The target is a DUF4325 domain-containing protein from Methanomassiliicoccales.

Target sequence: MSIYNEMEFDIGDHLSEDLATRNGASRFFELIESSRADMVVINFEKVQSITRSFADEYIKCKRASSMTIREENVPTNVRKMLEIVSASVEKKQVVNIEELNISPL

Starting binder sequence: GEIIVKVNGKEFVVEVEESENEAKFKFYLNNTLYTITITKTGLIDDTTEDDEDLTEEEEQILSELIKQLRRYFFEYILRR

Computed backbone of the complex, before any changes:
Amino acid sequence: MSIYNEMEFDIGDHLSEDLATRNGASRFFELIESSRADMVVINFEKVQSITRSFADEYIKCKRASSMTIREENVPTNVRKMLEIVSASVEKKQVVNIEELNISPL
Amino acid sequence: GEIIVKVNGKEFVVEVEESENEAKFKFYLNNTLYTITITKTGLIDDTTEDDEDLTEEEEQILSELIKQLRRYFFEYILRR
């Protein structure tokens, strides 16, 4: 009997095929965190689109979570939006550091 | 221009501002103005920062609105 618990969540079934709002993202993370699983697999197979607001909150929640999260079946447009949001946050931090007159290497 | 989008038996008046590579859609949901920009690359940008506490039903309505606007953009605006 395994004590390692992995749960899969179809985010499209729990929310929508079109992932729209920051509150939707945060409530989804409340749901998966309540599961107390060791690993959560988030299945995007039914997702057709994602807004920037949803993606931004999703990434923030994912980074704040202590859970191990694996994403599956991520459509190309969703993956691109998630990458854009992730890179934008990192670039914003770097730009702010350079504006404080920190010499780039 | 304006279009009417029907979701769950409710009608939403949506203002449409078209450009070569994108369209901007404005509508009210629960007295909050939403602005949704859809680009030809499939990115959907929402510039409305007042994500008020929508009920789960209202969030589902918003997602369906975005679905209909995504289809309208790609099937009618880009194909014209």

All structures and binding outcomes here are computed predictions, not measurements.

The first trial swaps Thr48 to Met in the binder, which is predicted to make it a much stronger binder. Thr48 sits in a loop and has no lasting contact with the target, whereas methionine packs against the target's Thr51. The longer, flexible side chain probably reaches a surface that threonine cannot. The binder's Glu59 also gains a hydrogen bond to the target's Thr21. This variant becomes the parent sequence.

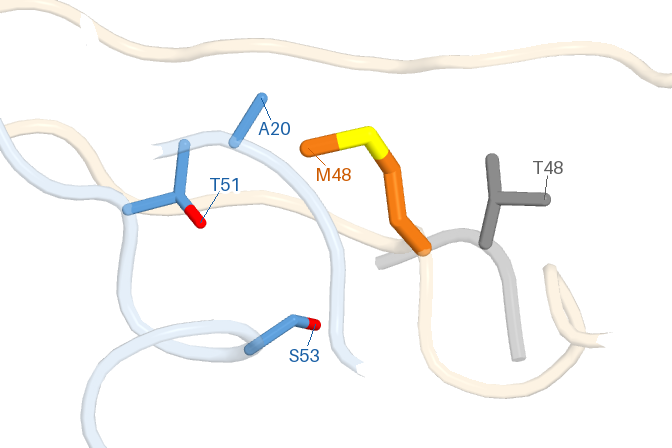
Thr48 to Met near the target's Ala20, Thr51 and Ser53, with the old side chain gray, the new one orange and target residues blue. In every panel, a dashed line is a polar contact in that particular model; the text counts only contacts that most of the models share.

In the second trial, Asp53 to Gln is predicted to be an affinity-neutral replacement. This loop aspartate only grazes the target's Asn23, and glutamine finds no stable partner. The binder's Glu59 and Leu62 lose their contacts with the target's Thr21, apparently at little cost. The parent sequence stays.

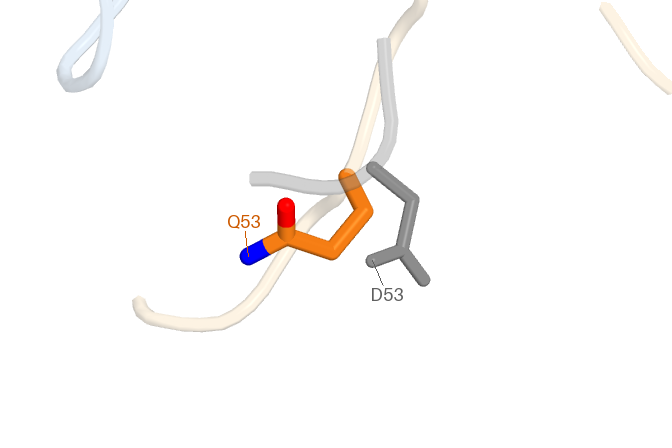
Asp53 to Gln, with no target residue near enough to draw.

The third trial takes Lys67 to Ser in the binder's first helix, and predicted binding is about unchanged. Lysine forms a salt bridge with the target's Glu17 and rests against Asp18. Serine keeps the Asp18 packing and adds a hydrogen bond to it, while the binder's Arg70 picks up a salt bridge to Glu17. That handover may explain why the lysine's charge is dispensable. The replacement is not kept.

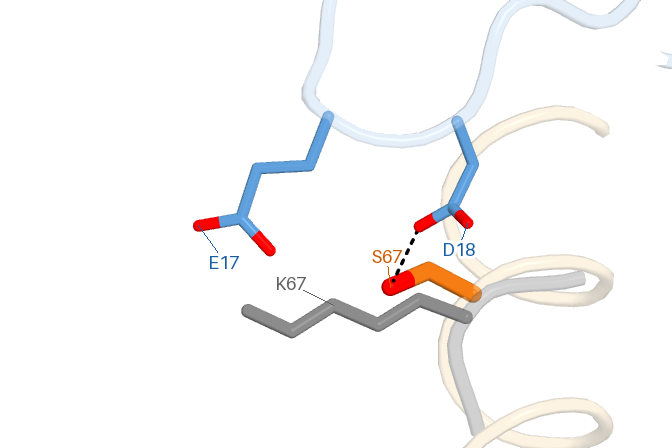
Lys67 to Ser beside the target's Glu17 and Asp18.

Glu56 to Pro, the fourth trial, is neutral for modelled binding. The glutamate, in the same helix, only brushes the target's Arg27, and proline makes no consistent contact. Proline often disrupts helices, but near the start of one it is commonly tolerated, which may apply here. The parent sequence is retained.

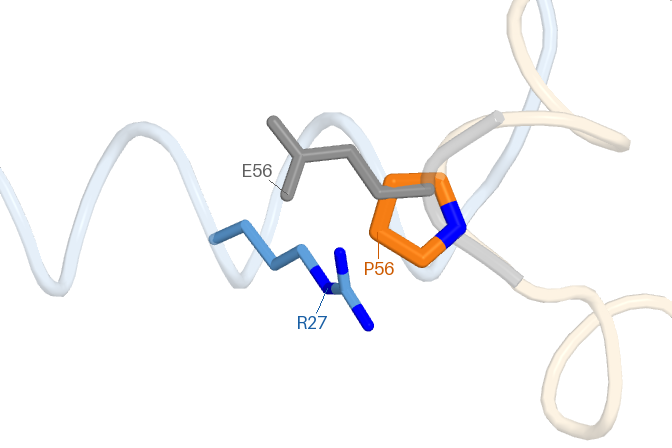
Glu56 to Pro near the target's Arg27.

Swapping Leu43 to Ile in the fifth trial is expected to give a weaker binder. From the binder's fifth strand, leucine packs against Met81 in a target helix. Isoleucine lies against the target's Asn77 instead, and the binder's Ile44 loses its packing on the target's Thr51. The two side chains are equal in size, so shape is the likely issue: isoleucine branches next to the backbone, while leucine carries its fork farther out. Leu43 stays.

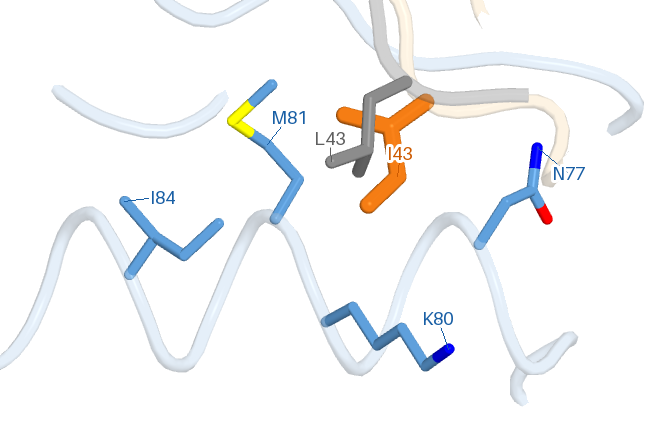
Leu43 to Ile among the target's Asn77, Lys80, Met81 and Ile84.

In the sixth trial, Arg70 to Lys is predicted to reduce affinity. Both helix side chains form a salt bridge with the target's Asp18, but the packing moves from the target's Gln48 to Ser49. The binder's Leu43 gains contact with the target's Ile84, while the binder's Gly42, Ile44 and Leu62 lose contacts with Asn77, Ser49 and Thr21, respectively. Positive charge alone seems insufficient, and arginine's broad, flat tip may seat the binder better. The replacement is dropped.

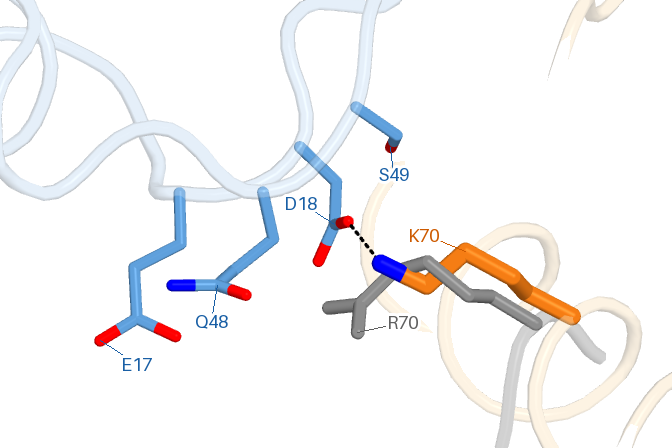
Arg70 to Lys with the target's Glu17, Asp18, Gln48 and Ser49.

The seventh trial combines Leu43 to Ile with Glu52 to Ile, and predicted binding deteriorates. Ile43 makes only glancing contact with the target's Asn77 and Met81. In the binder's loop, the hydrogen bond from the Glu52 backbone to the target's Asn23 dwindles to a faint touch. Since Leu43 to Ile is already unfavorable alone, the loss cannot be pinned on position 52. Neither replacement is kept.

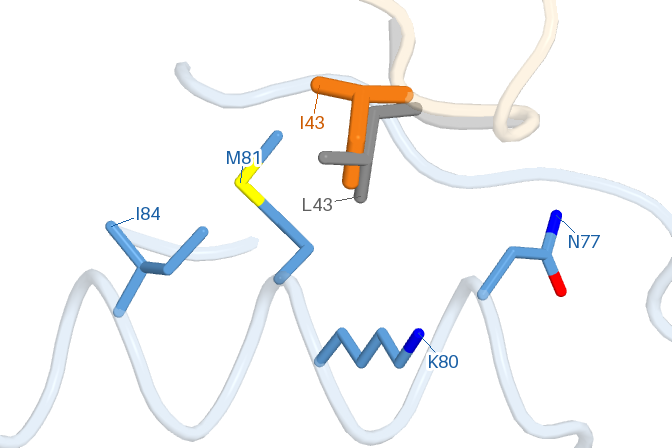
Leu43 to Ile in the double variant, with the target's Asn77, Lys80, Met81 and Ile84.

Asp53 to Asn, the eighth trial, comes out neutral for computed binding. Asparagine skims the target's Asn23 just as aspartate does, and the binder's Glu59 and Leu62 again let go of the target's Thr21. With both amides tolerated, the negative charge at this loop position appears to matter little. The parent sequence stands.

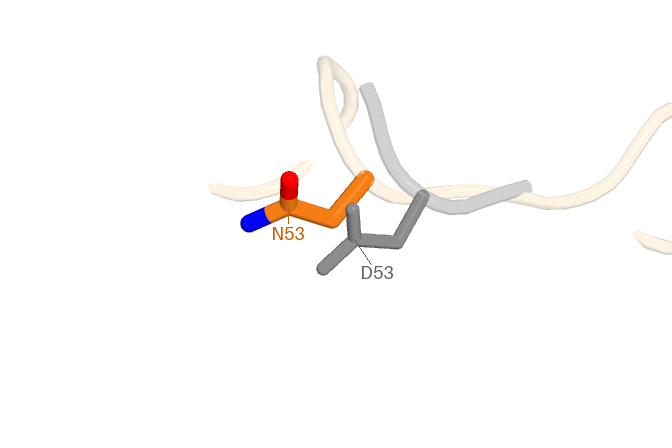
Asp53 to Asn, with no target residue within drawing range.

Swapping Leu43 to Val in the ninth trial is predicted to weaken the binder. Valine hardly reaches the target's Met81, and the binder's Glu59 and Leu62 lose their hold on the target's Thr21. Like isoleucine, valine branches close to the backbone, so both results suggest that Met81 is best met by leucine's more distant fork. Leucine is retained.

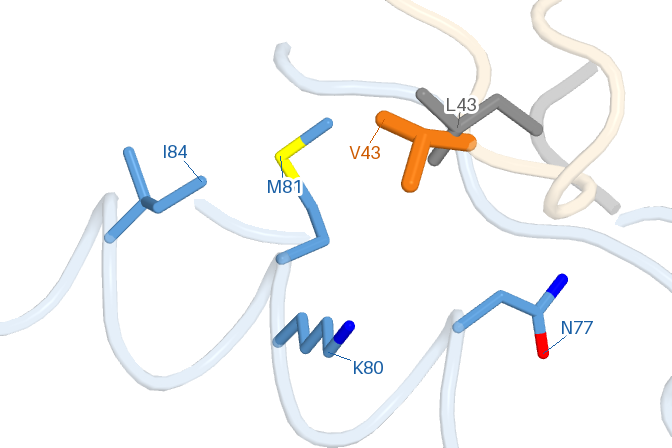
Leu43 to Val facing the target's Asn77, Lys80, Met81 and Ile84.

In the tenth trial, Ile66 to Phe brings a large drop in predicted affinity. Isoleucine packs from the binder's helix onto the target's Ala20, and phenylalanine touches both Ala20 and Thr51. Meanwhile, the binder's Leu62 comes off the target's Thr21, and its Lys67 loses the salt bridge to Glu17. The rigid ring may be too bulky to let the helix settle against these target loops, despite touching more of them. It is not carried forward.

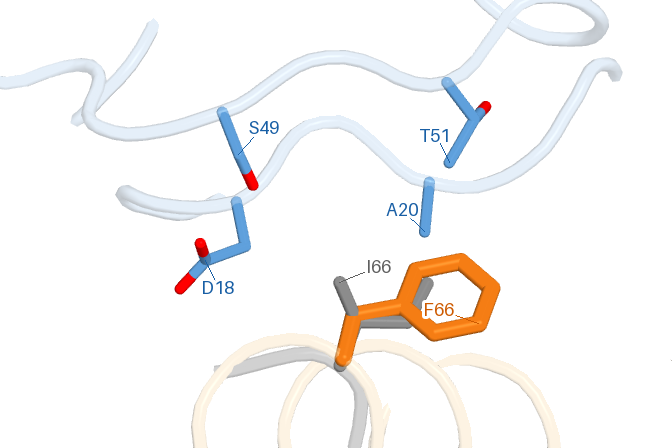
Ile66 to Phe near the target's Asp18, Ala20, Ser49 and Thr51.

The eleventh trial pairs Asp45 to Ala with Ser63 to Tyr, and modelled binding stays about level. On the strand, alanine gives up aspartate's packing and salt bridge with the target's Arg52. On the helix, where serine only grazes the target, tyrosine lies across Ser16 and Asp18 through Thr21, and hydrogen bonds to both the backbone and side chain of Thr21. However, the binder's Ile66 leaves the target's Ala20, and its Lys67 leaves Glu17 and Asp18. Gains and losses may cancel, though neither replacement is tested alone. The parent sequence stays.

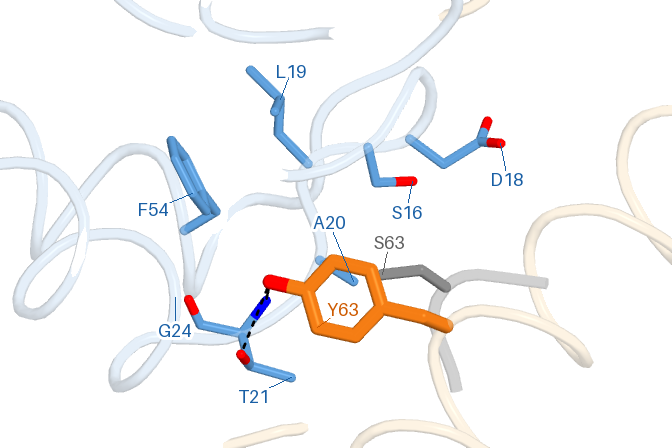
Ser63 to Tyr with the target's Ser16, Asp18, Leu19, Ala20, Thr21, Gly24 and Phe54.

Leu29 to Phe, the twelfth trial, is favorable for predicted binding. Neither side chain, on the binder's third strand, makes sustained contact with the target, so direct contacts do not explain the gain. Elsewhere, the binder's Leu43 adds packing on the target's Lys80 and the Glu49 backbone hydrogen bonds to the target's Arg22, while Glu59 loses its hydrogen bond to Thr21. The ring might adjust the binder's own packing. This variant becomes the parent sequence.

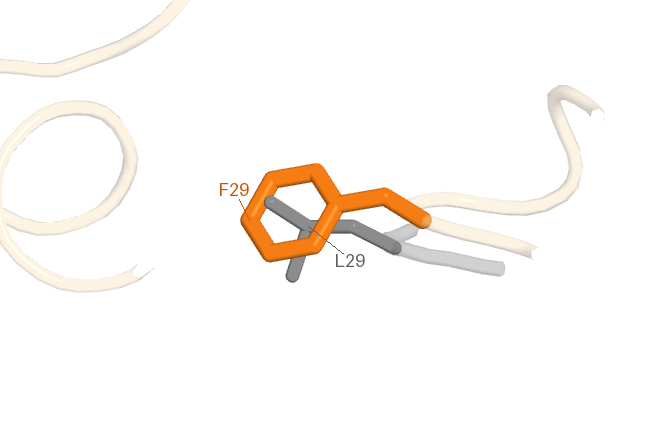
Leu29 to Phe, with no target residue close enough to show.

Swapping Gly42 to Tyr in the thirteenth trial is expected to leave a far weaker binder. Tyrosine preserves glycine's backbone hydrogen bond to the target's Asn77 and also packs against that residue. But the newly gained contacts of the binder's Leu43 and Glu49, with Lys80 and Arg22, disappear. This strand position may need glycine's small size or its backbone freedom. Gly42 stays.

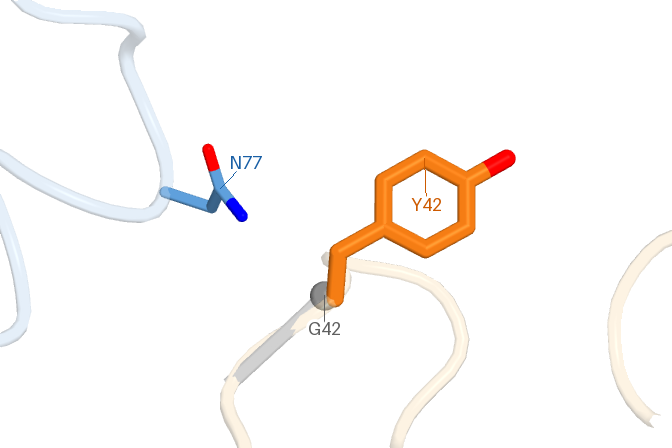
Gly42 to Tyr beside the target's Asn77.

In the fourteenth trial, Asp46 to Glu sharply reduces predicted affinity. This strand aspartate packs against the target's Thr51 and Ser53, and hydrogen bonds to the backbone of Arg52 and Ser53 and to the Ser53 side chain. With glutamate, the binder has no reliable placement on the target. Aspartate appears to cap the start of a target helix, where exposed backbone NH groups welcome a carboxylate, and an extra methylene probably spoils that geometry. The replacement is dropped.

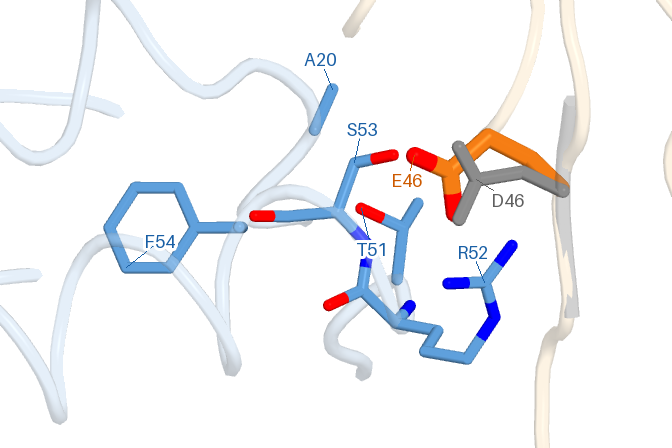
Asp46 to Glu, laid onto the earlier design's pose, with the target's Ala20, Thr51, Arg52, Ser53 and Phe54.

The fifteenth trial combines Asp46 to Gly with Arg70 to Lys, and predicted binding deteriorates greatly. Again no dependable pose emerges, so the new contacts cannot be read. Glycine has no side chain to bond with the target's Arg52 and Ser53, and lysine displaces the arginine that meets Asp18 and Gln48. Lys70 alone did less harm in an earlier parent sequence, which casts suspicion on the missing aspartate without isolating it. Neither replacement is kept.

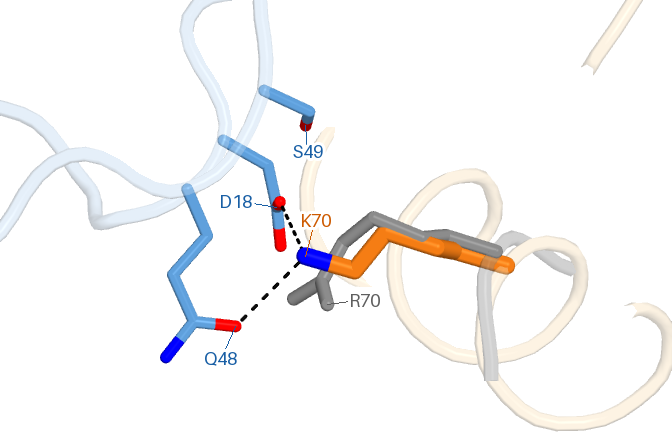
Arg70 to Lys in the double variant, with the target's Asp18, Gln48 and Ser49.

Glu59 to Val together with Ile66 to Arg, the sixteenth trial, is unfavorable for computed binding. Valine keeps glutamate's packing on the target's Thr21 but loses its contacts with Asn23 and its salt bridge with Arg27. Arginine trades isoleucine's packing on the target's Ala20 for a salt bridge with Asp18 and contact with Thr51. The binder also moves, with its Leu43 leaving the target's Lys80 and Met81 for Gln48 and Ser49. The new salt bridge seems not to repay that displacement, though either replacement could be responsible. The parent sequence stands.

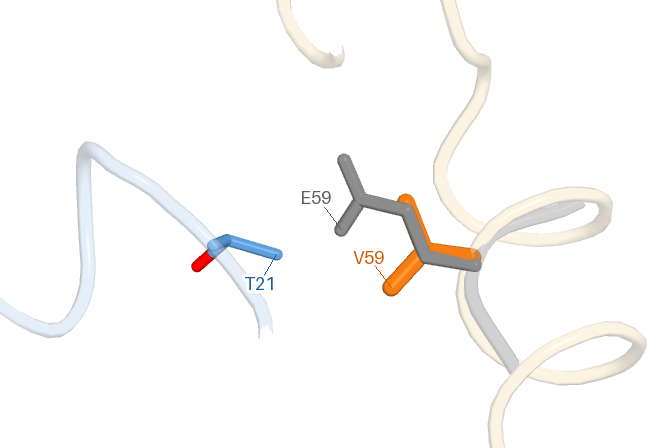
Glu59 to Val near the target's Thr21, with the old binder laid onto the new pose.

Swapping Asp45 to Glu and Glu59 to Ile in the seventeenth trial is predicted to give a stronger binder. Glu45 keeps the salt bridge with the target's Arg52 and adds packing against it, plausibly thanks to its extra length. Ile59 gives up glutamate's Thr21 contact and its polar bonds to Asn23 and Arg27, and lies against the target's Asn23, Gly24 and Arg27. Glycine leaves room on a helix face, which may suit a branched, nonpolar neighbor. The binder's Leu54 gains packing on the target's Asn23, while its Leu43 and Ile66 lose Lys80 and Ala20. The credit cannot be divided between the replacements, and both are carried forward.

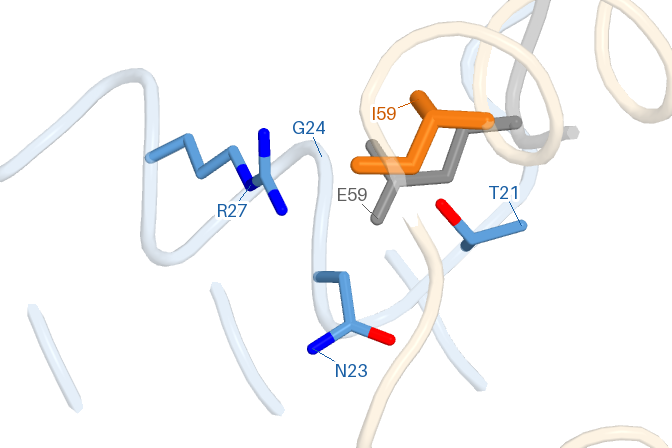
Glu59 to Ile against the target's Thr21, Asn23, Gly24 and Arg27.

That variant is the best overall, carrying Leu29 to Phe, Asp45 to Glu, Thr48 to Met and Glu59 to Ile. It is predicted to bind far better than the starting design, and its interface is modelled with confidence.

Final binder sequence: GEIIVKVNGKEFVVEVEESENEAKFKFYFNNTLYTITITKTGLIEDTMEDDEDLTEEEIQILSELIKQLRRYFFEYILRR

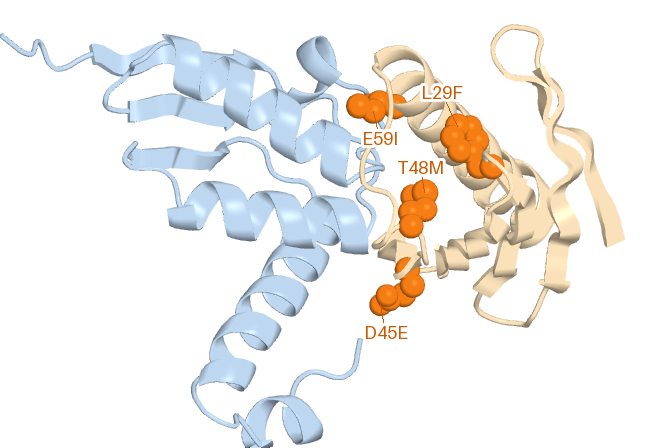
The final complex, with the target pale blue, the binder pale orange and the side chains that differ from the start as orange spheres.

For this target, the predictions favor a binder strand with closely fitted side chains. That means glycine at 42 beside the target's Asn77, leucine at 43 against Met81, Ile44 pairing its backbone with Arg52, and above all aspartate at 46 for Arg52 and Ser53. In the best design, the binder's Glu45 also forms a salt bridge with the target's Arg52. The following loop benefits from methionine at 48, which ends up against the target's Ala20, while the binder's Glu49 and Leu54 engage Arg22 and Asn23.

Along the binder's helix, the favored design has isoleucine at 59 over the target's Gly24, a moderate-sized aliphatic residue at 66, and arginine at 70 for Asp18 and Gln48. Phenylalanine at 29 helps without steadily touching the target, and positions 53, 56 and 67 tolerate the replacements tried. The predictions argue against aromatic bulk at 42 or 66, branching near the backbone at 43, lysine at 70 and giving up Asp46, even for glutamate.